# Fitting a nanobody to a CS domain

The target, a CS domain-containing protein from Sauria, offers β-strands rich in aliphatic and aromatic side chains, bordered by loops and basic residues. How can a nanobody cover such a greasy surface while satisfying the polar groups it buries? All structures and outcomes here are computed, reflecting a model's assessment of the interface rather than any measurement.

Target sequence: SSQVVITVYAKTPLPELSSVKANRTTVDVHIVFEGDKVFQAELELWGVINVQKSAVSLLPSKVEITLQKAPPLTWARLEHPQTEKDSSSDHSVY

Starting nanobody: QVQLVESGGGLVQAGGSLRLSCAASGRTLDNYAVGWFRQAPGKEREIVGAIDRSGGLKYYADSVRGRVTISRDYAQNTVYLQMNSLKPEDTAVYYCAAVETESFSLGLGPEDYDYWGQGTQVTVSS

Modelled complex:
């Protein structure tokens, strides 16, 4: 696939309190949902993305973050292997 | 058709640690996101955290952020919740829940999960 999609299901994202900031190798996610739920992720990506072709969709029951890979190569995992915050065992490929 | 059984609960003093396990049978959890929830008496069931099917995307509630870690062991078909620096406010029945979904997908509410364990009691004394 040429894309990686991150989906978080929760009621009513609040756009005025939320942000997604990206460059070619990182994505910083801060989505506030109704009910005081906050999804935060600071991702150092496995590969490189095309920021201009990537998108965020805020929907009533979820947020979707679509990352366009550049190049469209399979990622072994979501993040670069040197990040220590996600050191759990992982055998899936993306 | 997946069955979930939590274990590892018990009585622990404030400041202590516990590791909860969510063992699955019937089907592997390879295609499932798993959430950990808790419910104290008289309160609504609330999310503690979640891990997607790949293990690459995780969520932790603000009330536990920095004190808990969720991990998966695909070979043992088990998801763990490591809890450190426990507080009396963490006293609750803890449940694991699972839903079949795509990678990098998480639900933050109990309505997003299809299969539930029976729960394990965690009691944190001062």
């Amino acid at each position: 696939s040429s894309q990686v999609v991150i989906t978080v299901y929760a009621k009513t994202p609040l756009p005025e309190l939320s942000s997604v900031k990206a460059n070619r190798t990182t994505v910083d996610v801060h989505i506030v949902f109704e009910g005081d739920k906050v999804f935060q992720a600071e991702l150092e990506l496995w590969g490189v993305i095309n920021v201009q072709k990537s998108a965020v969709s805020l929907l009533p029951s979820k947020v979707e973050i679509t990352l366009q890979k550049a190049p469209p190569l399979t990622w072994a995992r979501l993040e670069h292997p040197q990040t220590e915050k996600d050191s759990s065992s992982d055998h899936s490929v993306y | 058709q997946v069955q979930l059984v939590e274990s590892g609960g018990g009585l622990v003093q404030a400041g202590g640690s516990l590791r909860l396990s969510c063992a699955a049978s019937g089907r592997t959890l390879d295609n499932y996101a798993v959430g950990w929830f808790r419910q104290a008496p008289g309160k609504e069931r609330e999310i503690v955290g979640a891990i997607d099917r790949s293990g690459g995307l995780k969520y932790y509630a603000d009330s536990v952020r920095g004190r808990v870690t969720i991990s998966r062991d695909y070979a043992q078909n088990t998801v763990y919740l490591q809890m450190n620096s426990l507080k009396p406010e963490d006293t609750a029945v803890y449940y694991c829940a699972a839903v079949e979904t795509e990678s990098f997908s998480l639900g933050l509410g109990p309505e997003d999960y299809d299969y539930w364990g029976q729960g394990t009691q965690v009691t944190v004394s001062s």

Numbering runs sequentially along each chain, not by an antibody scheme. Initially, the binder's CDR3 pairs its backbone with target T7 and Y9, while CDR2 rests against target I6 and F39. Each step mutates the reference, the best binder so far.

## Step 1: F to V at position 104, L to T at position 106, G to M at position 107

In CDR3, F104 covers target V4, I6 and L78, L106 hydrogen-bonds to the target backbone, and G107 grazes target Y9. How does the binder fare with valine, threonine and methionine here?

Prediction: The modelled interface deteriorates sharply, leaving no reliable placement. Losing the ring may uncover a hydrophobic patch, but the three effects cannot be separated.

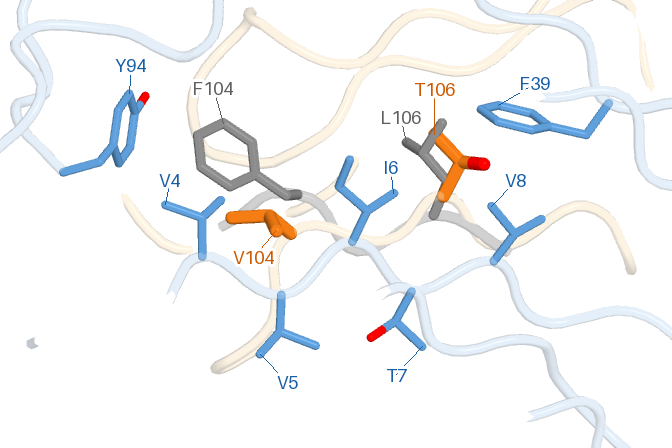
F to V at position 104 and L to T at position 106, overlaid on the reference pose near target V4, I6 and T7, with old side chains gray, new ones orange and target residues blue. In every panel, a dashed line is a polar contact in that particular model; only those that persist from model to model count as bonds in the text.

## Step 2: Y to E at position 59

Y59 in CDR2 leans on target F39. What does glutamate do in its place?

Prediction: Predicted affinity falls steeply, and the model cannot place the binder with confidence. A carboxylate is probably a poor partner for that nonpolar ring.

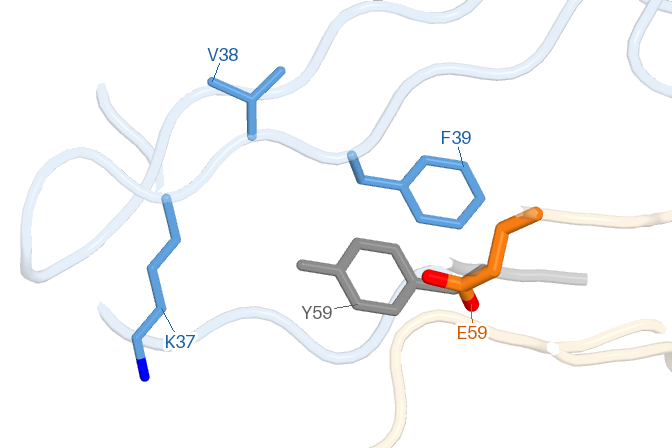
Y to E at position 59, beside target K37, V38 and F39.

## Step 3: D to E at position 112

D112 in CDR3 only brushes target Y9. Does a longer acid matter?

Prediction: Predicted affinity is essentially unchanged. E112 reaches Y9 more fully, but the mutation is not retained.

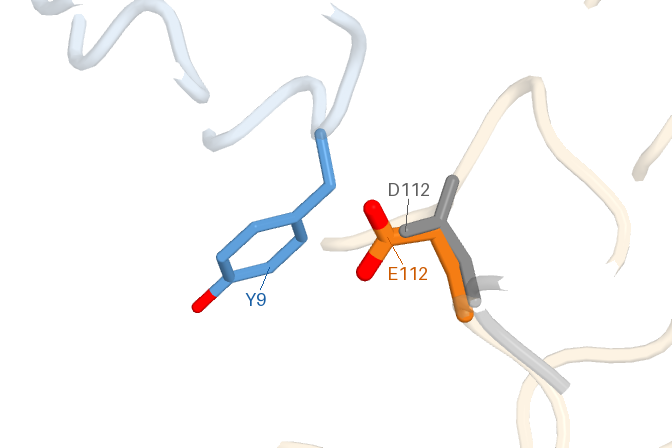
D to E at position 112, beside target Y9.

## Step 4: F to Y at position 104

The binder's F104 lies over target V4, I6 and L78. What follows from adding a hydroxyl?

Prediction: The modelled interface improves, and this design becomes the reference. The binder repositions, and Y104 keeps those contacts while hydrogen-bonding to the backbone of target L78. That polar link may explain the gain.

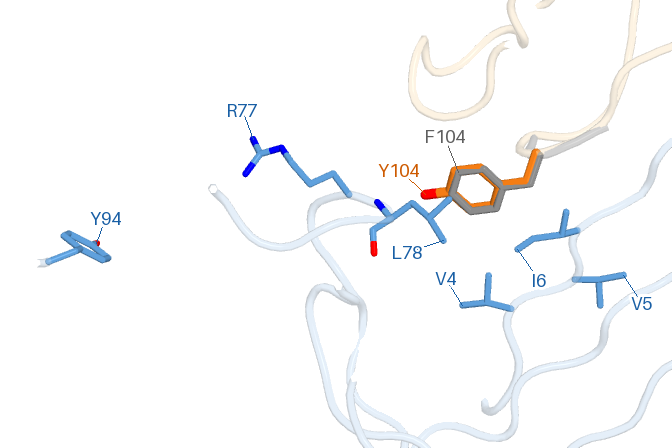
F to Y at position 104, among target V4, I6 and L78.

## Step 5: K to R at position 58, Y to F at position 104, S to V at position 105

The binder's K58 skims target F39, Y104 meets target V4, I6 and L78, and S105 grazes target T7 and Y9. What happens when all three change?

Prediction: Predicted affinity is much lower, with no dependable pose. The starting design accommodates F104, so the other mutations probably contribute.

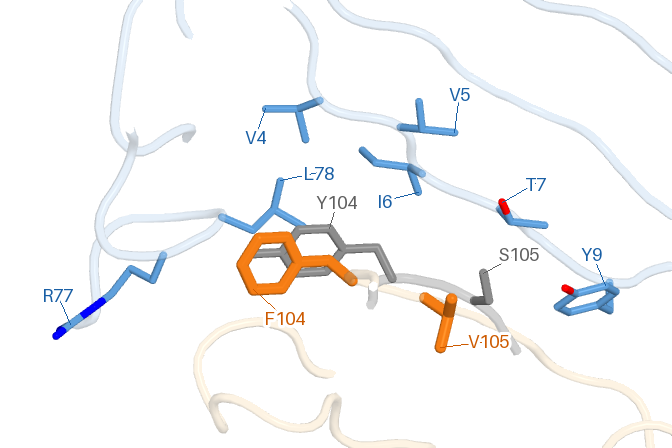
Y to F at position 104 and S to V at position 105, near target I6, T7, Y9 and L78.

## Step 6: L to I at position 106

The binder's L106 pairs through its backbone with target T7 and Y9. How does its β-branched isomer compare?

Prediction: Predicted affinity holds steady, and leucine stays. I106 preserves the pairing and adds contacts with target V8 and F39, suggesting that either aliphatic shape fits.

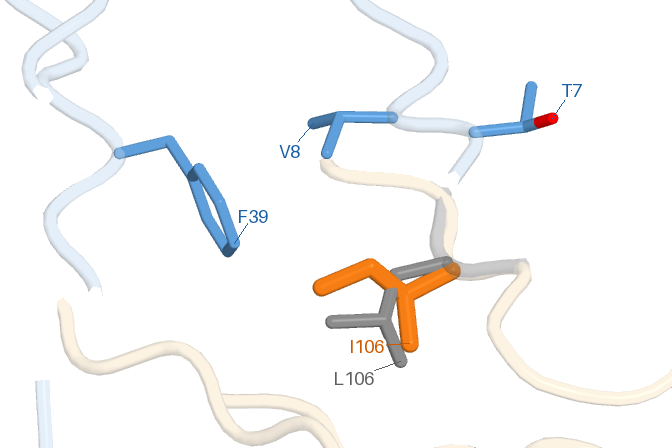
L to I at position 106, beside target T7, V8 and F39.

## Step 7: L to W at position 57, Y to M at position 104, L to F at position 106

L57 in CDR2 now touches target I6 and L78, as does Y104, while L106 pairs with the target strand. What comes of redistributing the aromatic rings?

Prediction: The modelled interface deteriorates severely, and the binder's placement becomes uncertain. Crowding at 57 or 106 and loss of the ring at 104 are all plausible causes.

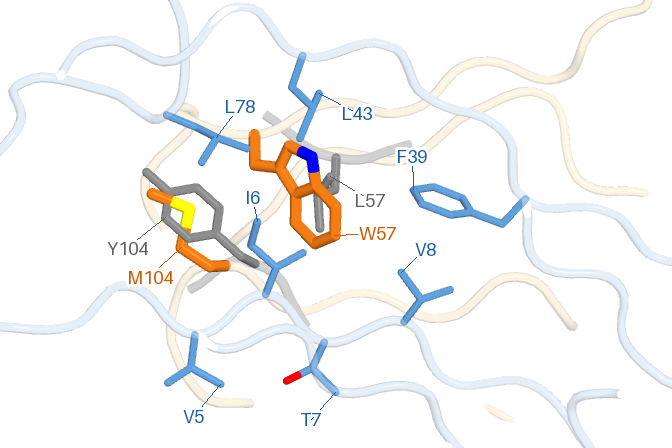
L to W at position 57 and Y to M at position 104, near target I6, F39 and L78.

## Step 8: L to D at position 57

The binder's L57 sits against target I6 and L78. How does aspartate behave there?

Prediction: Predicted affinity drops a long way, and no credible pose emerges. Aspartate likely sheds water without finding a polar partner between these aliphatic side chains.

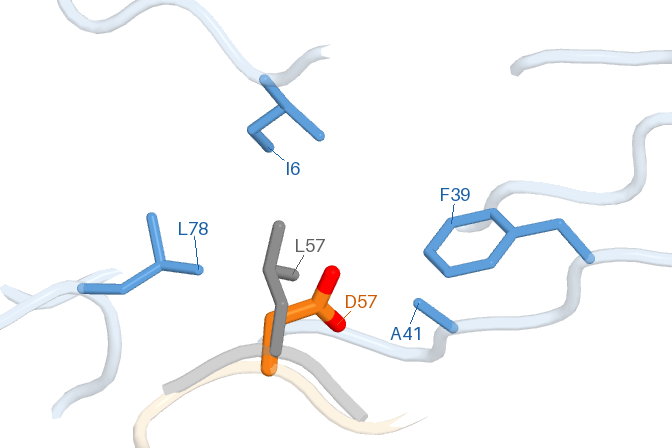
L to D at position 57, overlaid on the reference pose near target I6, F39 and L78.

## Step 9: L to W at position 106, L to R at position 108, E to Y at position 111

In CDR3, L106 and L108 both bond to the target backbone, L108 also meets target V8, A10, F33 and K37, and E111 has no lasting partner. What do larger side chains bring?

Prediction: Far lower predicted affinity results, without a trustworthy pose. Arginine may bring charge into a nonpolar niche and tryptophan may crowd the strand, though neither is tested alone.

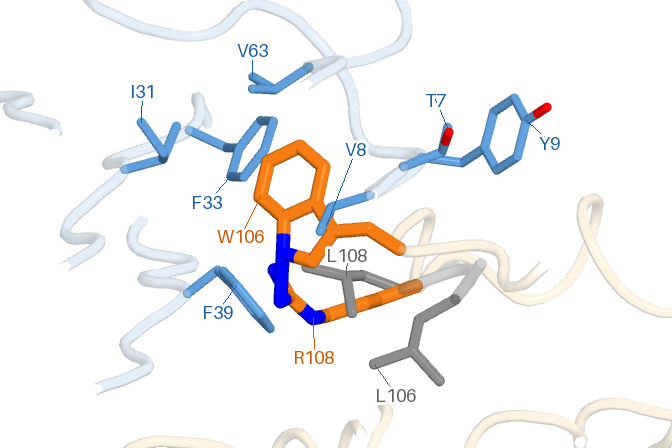
L to W at position 106 and L to R at position 108, overlaid on the reference pose near target V8, F33 and F39.

## Step 10: G to P at position 56, G to F at position 109, D to I at position 112

G56 in CDR2 grazes target L78. In CDR3, G109 brushes target Y9 and K37, and D112 brushes Y9. What is the effect of three nonpolar replacements?

Prediction: Predicted affinity rises, and all three mutations enter the reference. P56 rests on target L78, F109 spans target Y9, A10, K11 and S61, and I112 meets Y9. The binder's E111 gains a salt bridge to target K11, while L57 loses target I6 and L108 loses its hydrogen bond to target K37. Wider coverage probably helps, but no single mutation can take the credit.

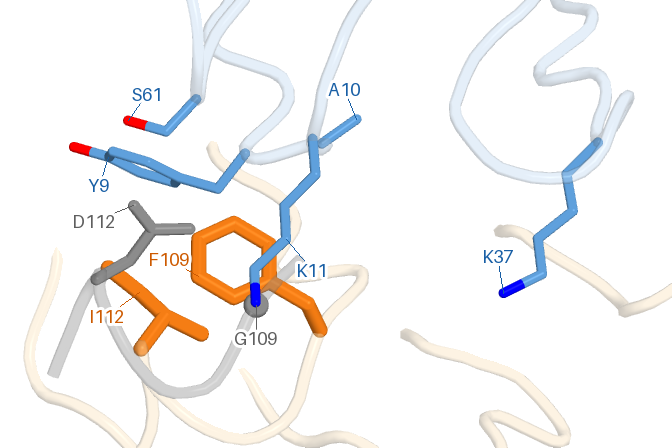
G to F at position 109 and D to I at position 112, near target Y9, A10, K11 and S61.

## Step 11: Y to G at position 104

The binder's Y104 covers target V4, I6 and L78 and bonds to the backbone of target T7. What happens without its side chain?

Prediction: The modelled interface deteriorates markedly. The binder moves and picks up contacts near the target's C-terminus. G104 keeps the T7 bond but loses the hydrophobic contacts, so backbone pairing alone seems insufficient.

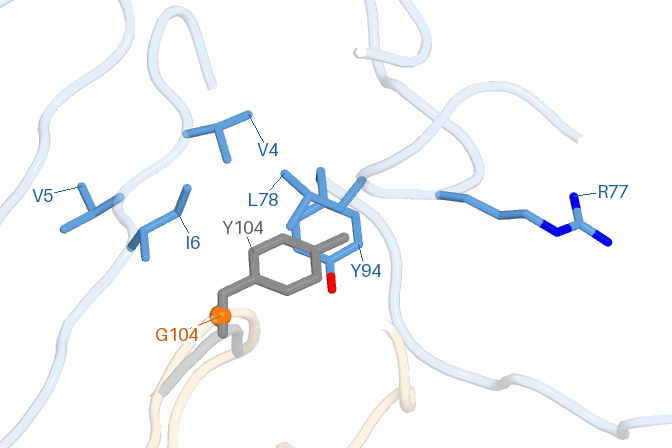
Y to G at position 104, near target V4, I6 and L78.

## Step 12: Y to F at position 59

The binder's Y59 now touches target F33 and F39. Does its hydroxyl matter?

Prediction: There is no appreciable change in predicted affinity, and tyrosine stays. F59 keeps both contacts, suggesting that the ring does the work.

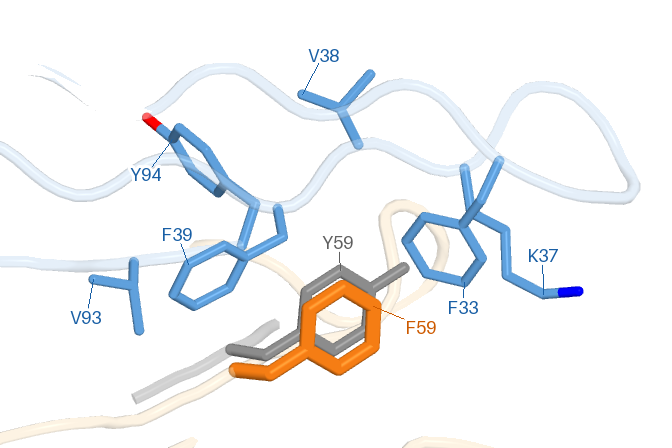
Y to F at position 59, beside target F33 and F39.

## Step 13: S to A at position 54, P to M at position 56, K to R at position 58

In CDR2, S54 has no regular partner, P56 touches target L78, and K58 skims target F39. How does the loop respond to these mutations?

Prediction: Predicted affinity stays level, so the reference stands. M56 reaches target R77, L78 and E79, while A54 and R58 remain peripheral, which may explain the tolerance.

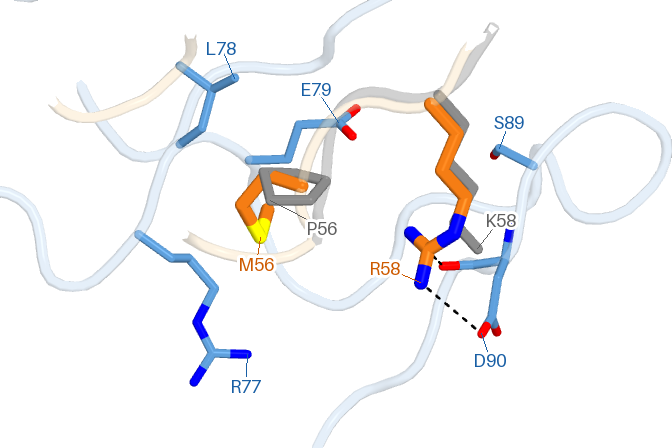
P to M at position 56 and K to R at position 58, with target R77, L78 and E79.

## Step 14: S to N at position 54, Y to M at position 59, I to T at position 112

The binder's S54 lacks a steady contact, Y59 meets target F33 and F39, and I112 lies against target Y9. What do asparagine, methionine and threonine do?

Prediction: Predicted affinity falls substantially. The binder settles differently, M59 retains only F39, T112 scarcely reaches Y9, and F109 loses target S61. Thinner coverage of the target's rings may be responsible, despite new CDR2 contacts elsewhere.

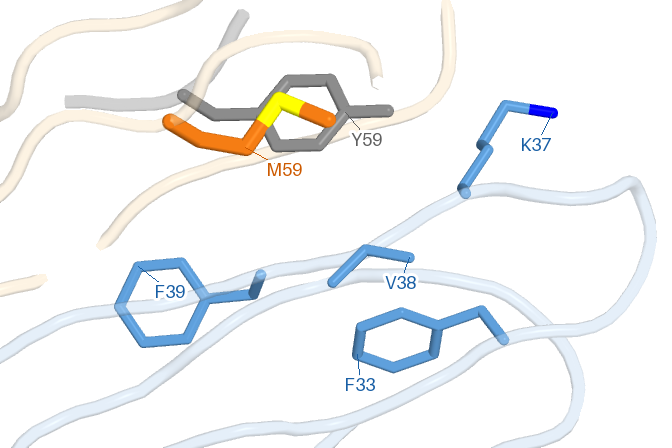
Y to M at position 59, near target F33 and F39.

## Step 15: P to G at position 56, L to I at position 106, F to D at position 109

The binder's P56 touches target L78, L106 pairs with the strand and meets target F39, and F109 spans target Y9, A10, K11 and S61. How does this combination compare?

Prediction: The modelled interface is about as good, and the reference remains. G56 loses its contact, while I106 adds target V8. D109 touches target A10, hydrogen-bonds to the backbone of K11 and forms a salt bridge with K37. These polar links may offset the lost ring.

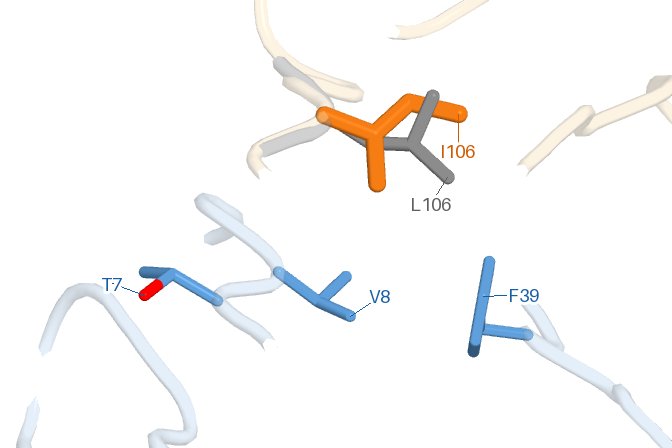
L to I at position 106, near target T7, V8 and F39.

## Step 16: Y to F at position 104

The binder's Y104 covers target V4, I6 and L78, though its hydrogen bond to L78 is absent from the current reference. What does removing the hydroxyl do?

Prediction: Predicted affinity is lower, so tyrosine stays. F104 makes the same contacts, leaving the difference unexplained, but the direction agrees with step 4.

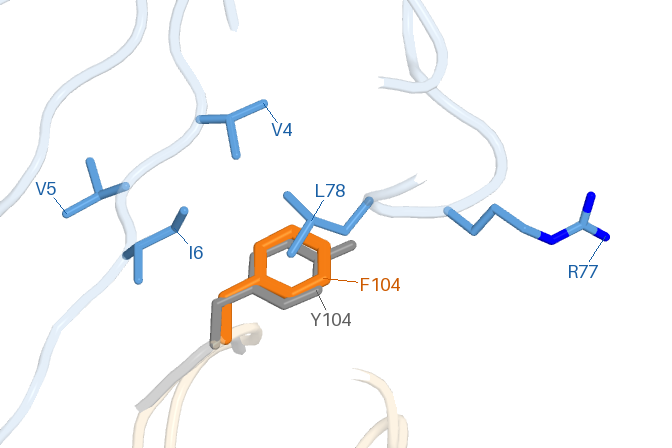
Y to F at position 104, among target V4, I6 and L78.

## What this target wants from a binder

The best design comes from step 10 and carries P56, Y104, F109 and I112. Its interface is confidently modelled, and its predicted affinity is far higher than at the start.

Final nanobody: QVQLVESGGGLVQAGGSLRLSCAASGRTLDNYAVGWFRQAPGKEREIVGAIDRSGPLKYYADSVRGRVTISRDYAQNTVYLQMNSLKPEDTAVYYCAAVETESYSLGLFPEIYDYWGQGTQVTVSS

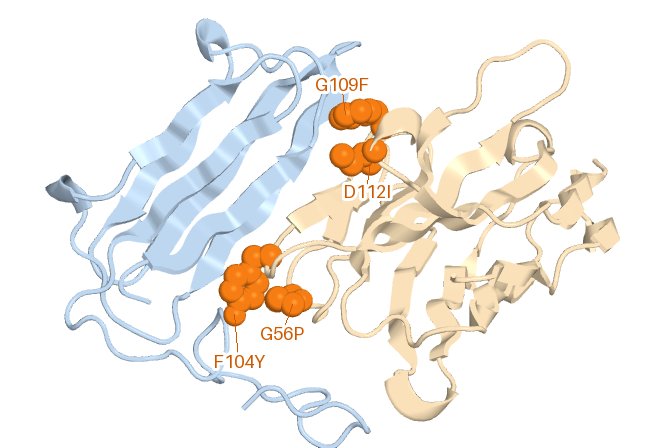
The final complex, with the target pale blue, the binder pale orange and side chains that differ from the start as orange spheres.

The predictions favor a CDR3 whose backbone at 104, 106 and 108 pairs with target T7 and Y9, supported by nonpolar side chains. Position 104 does best with tyrosine over target V4, I6 and L78. Position 106 accepts leucine or isoleucine, and leucine at 108 covers target V8 and F33. In CDR2, the predictions favor leucine at 57 beside target L78 and an aromatic ring at 59 against target F33 and F39.

The rim appears more flexible. Position 56 accepts several residues, and 109 can offer a ring or an acid near the target's lysines, at least in the combinations tried. Isoleucine against target Y9 at 112 belongs to the favored set, though its own contribution is not isolated.

The predictions argue against acids at 57 or 59 and against removing the ring at 104. Bulky aromatics at 57 or 106 and arginine at 108 are also suspect, although they appear only alongside other mutations.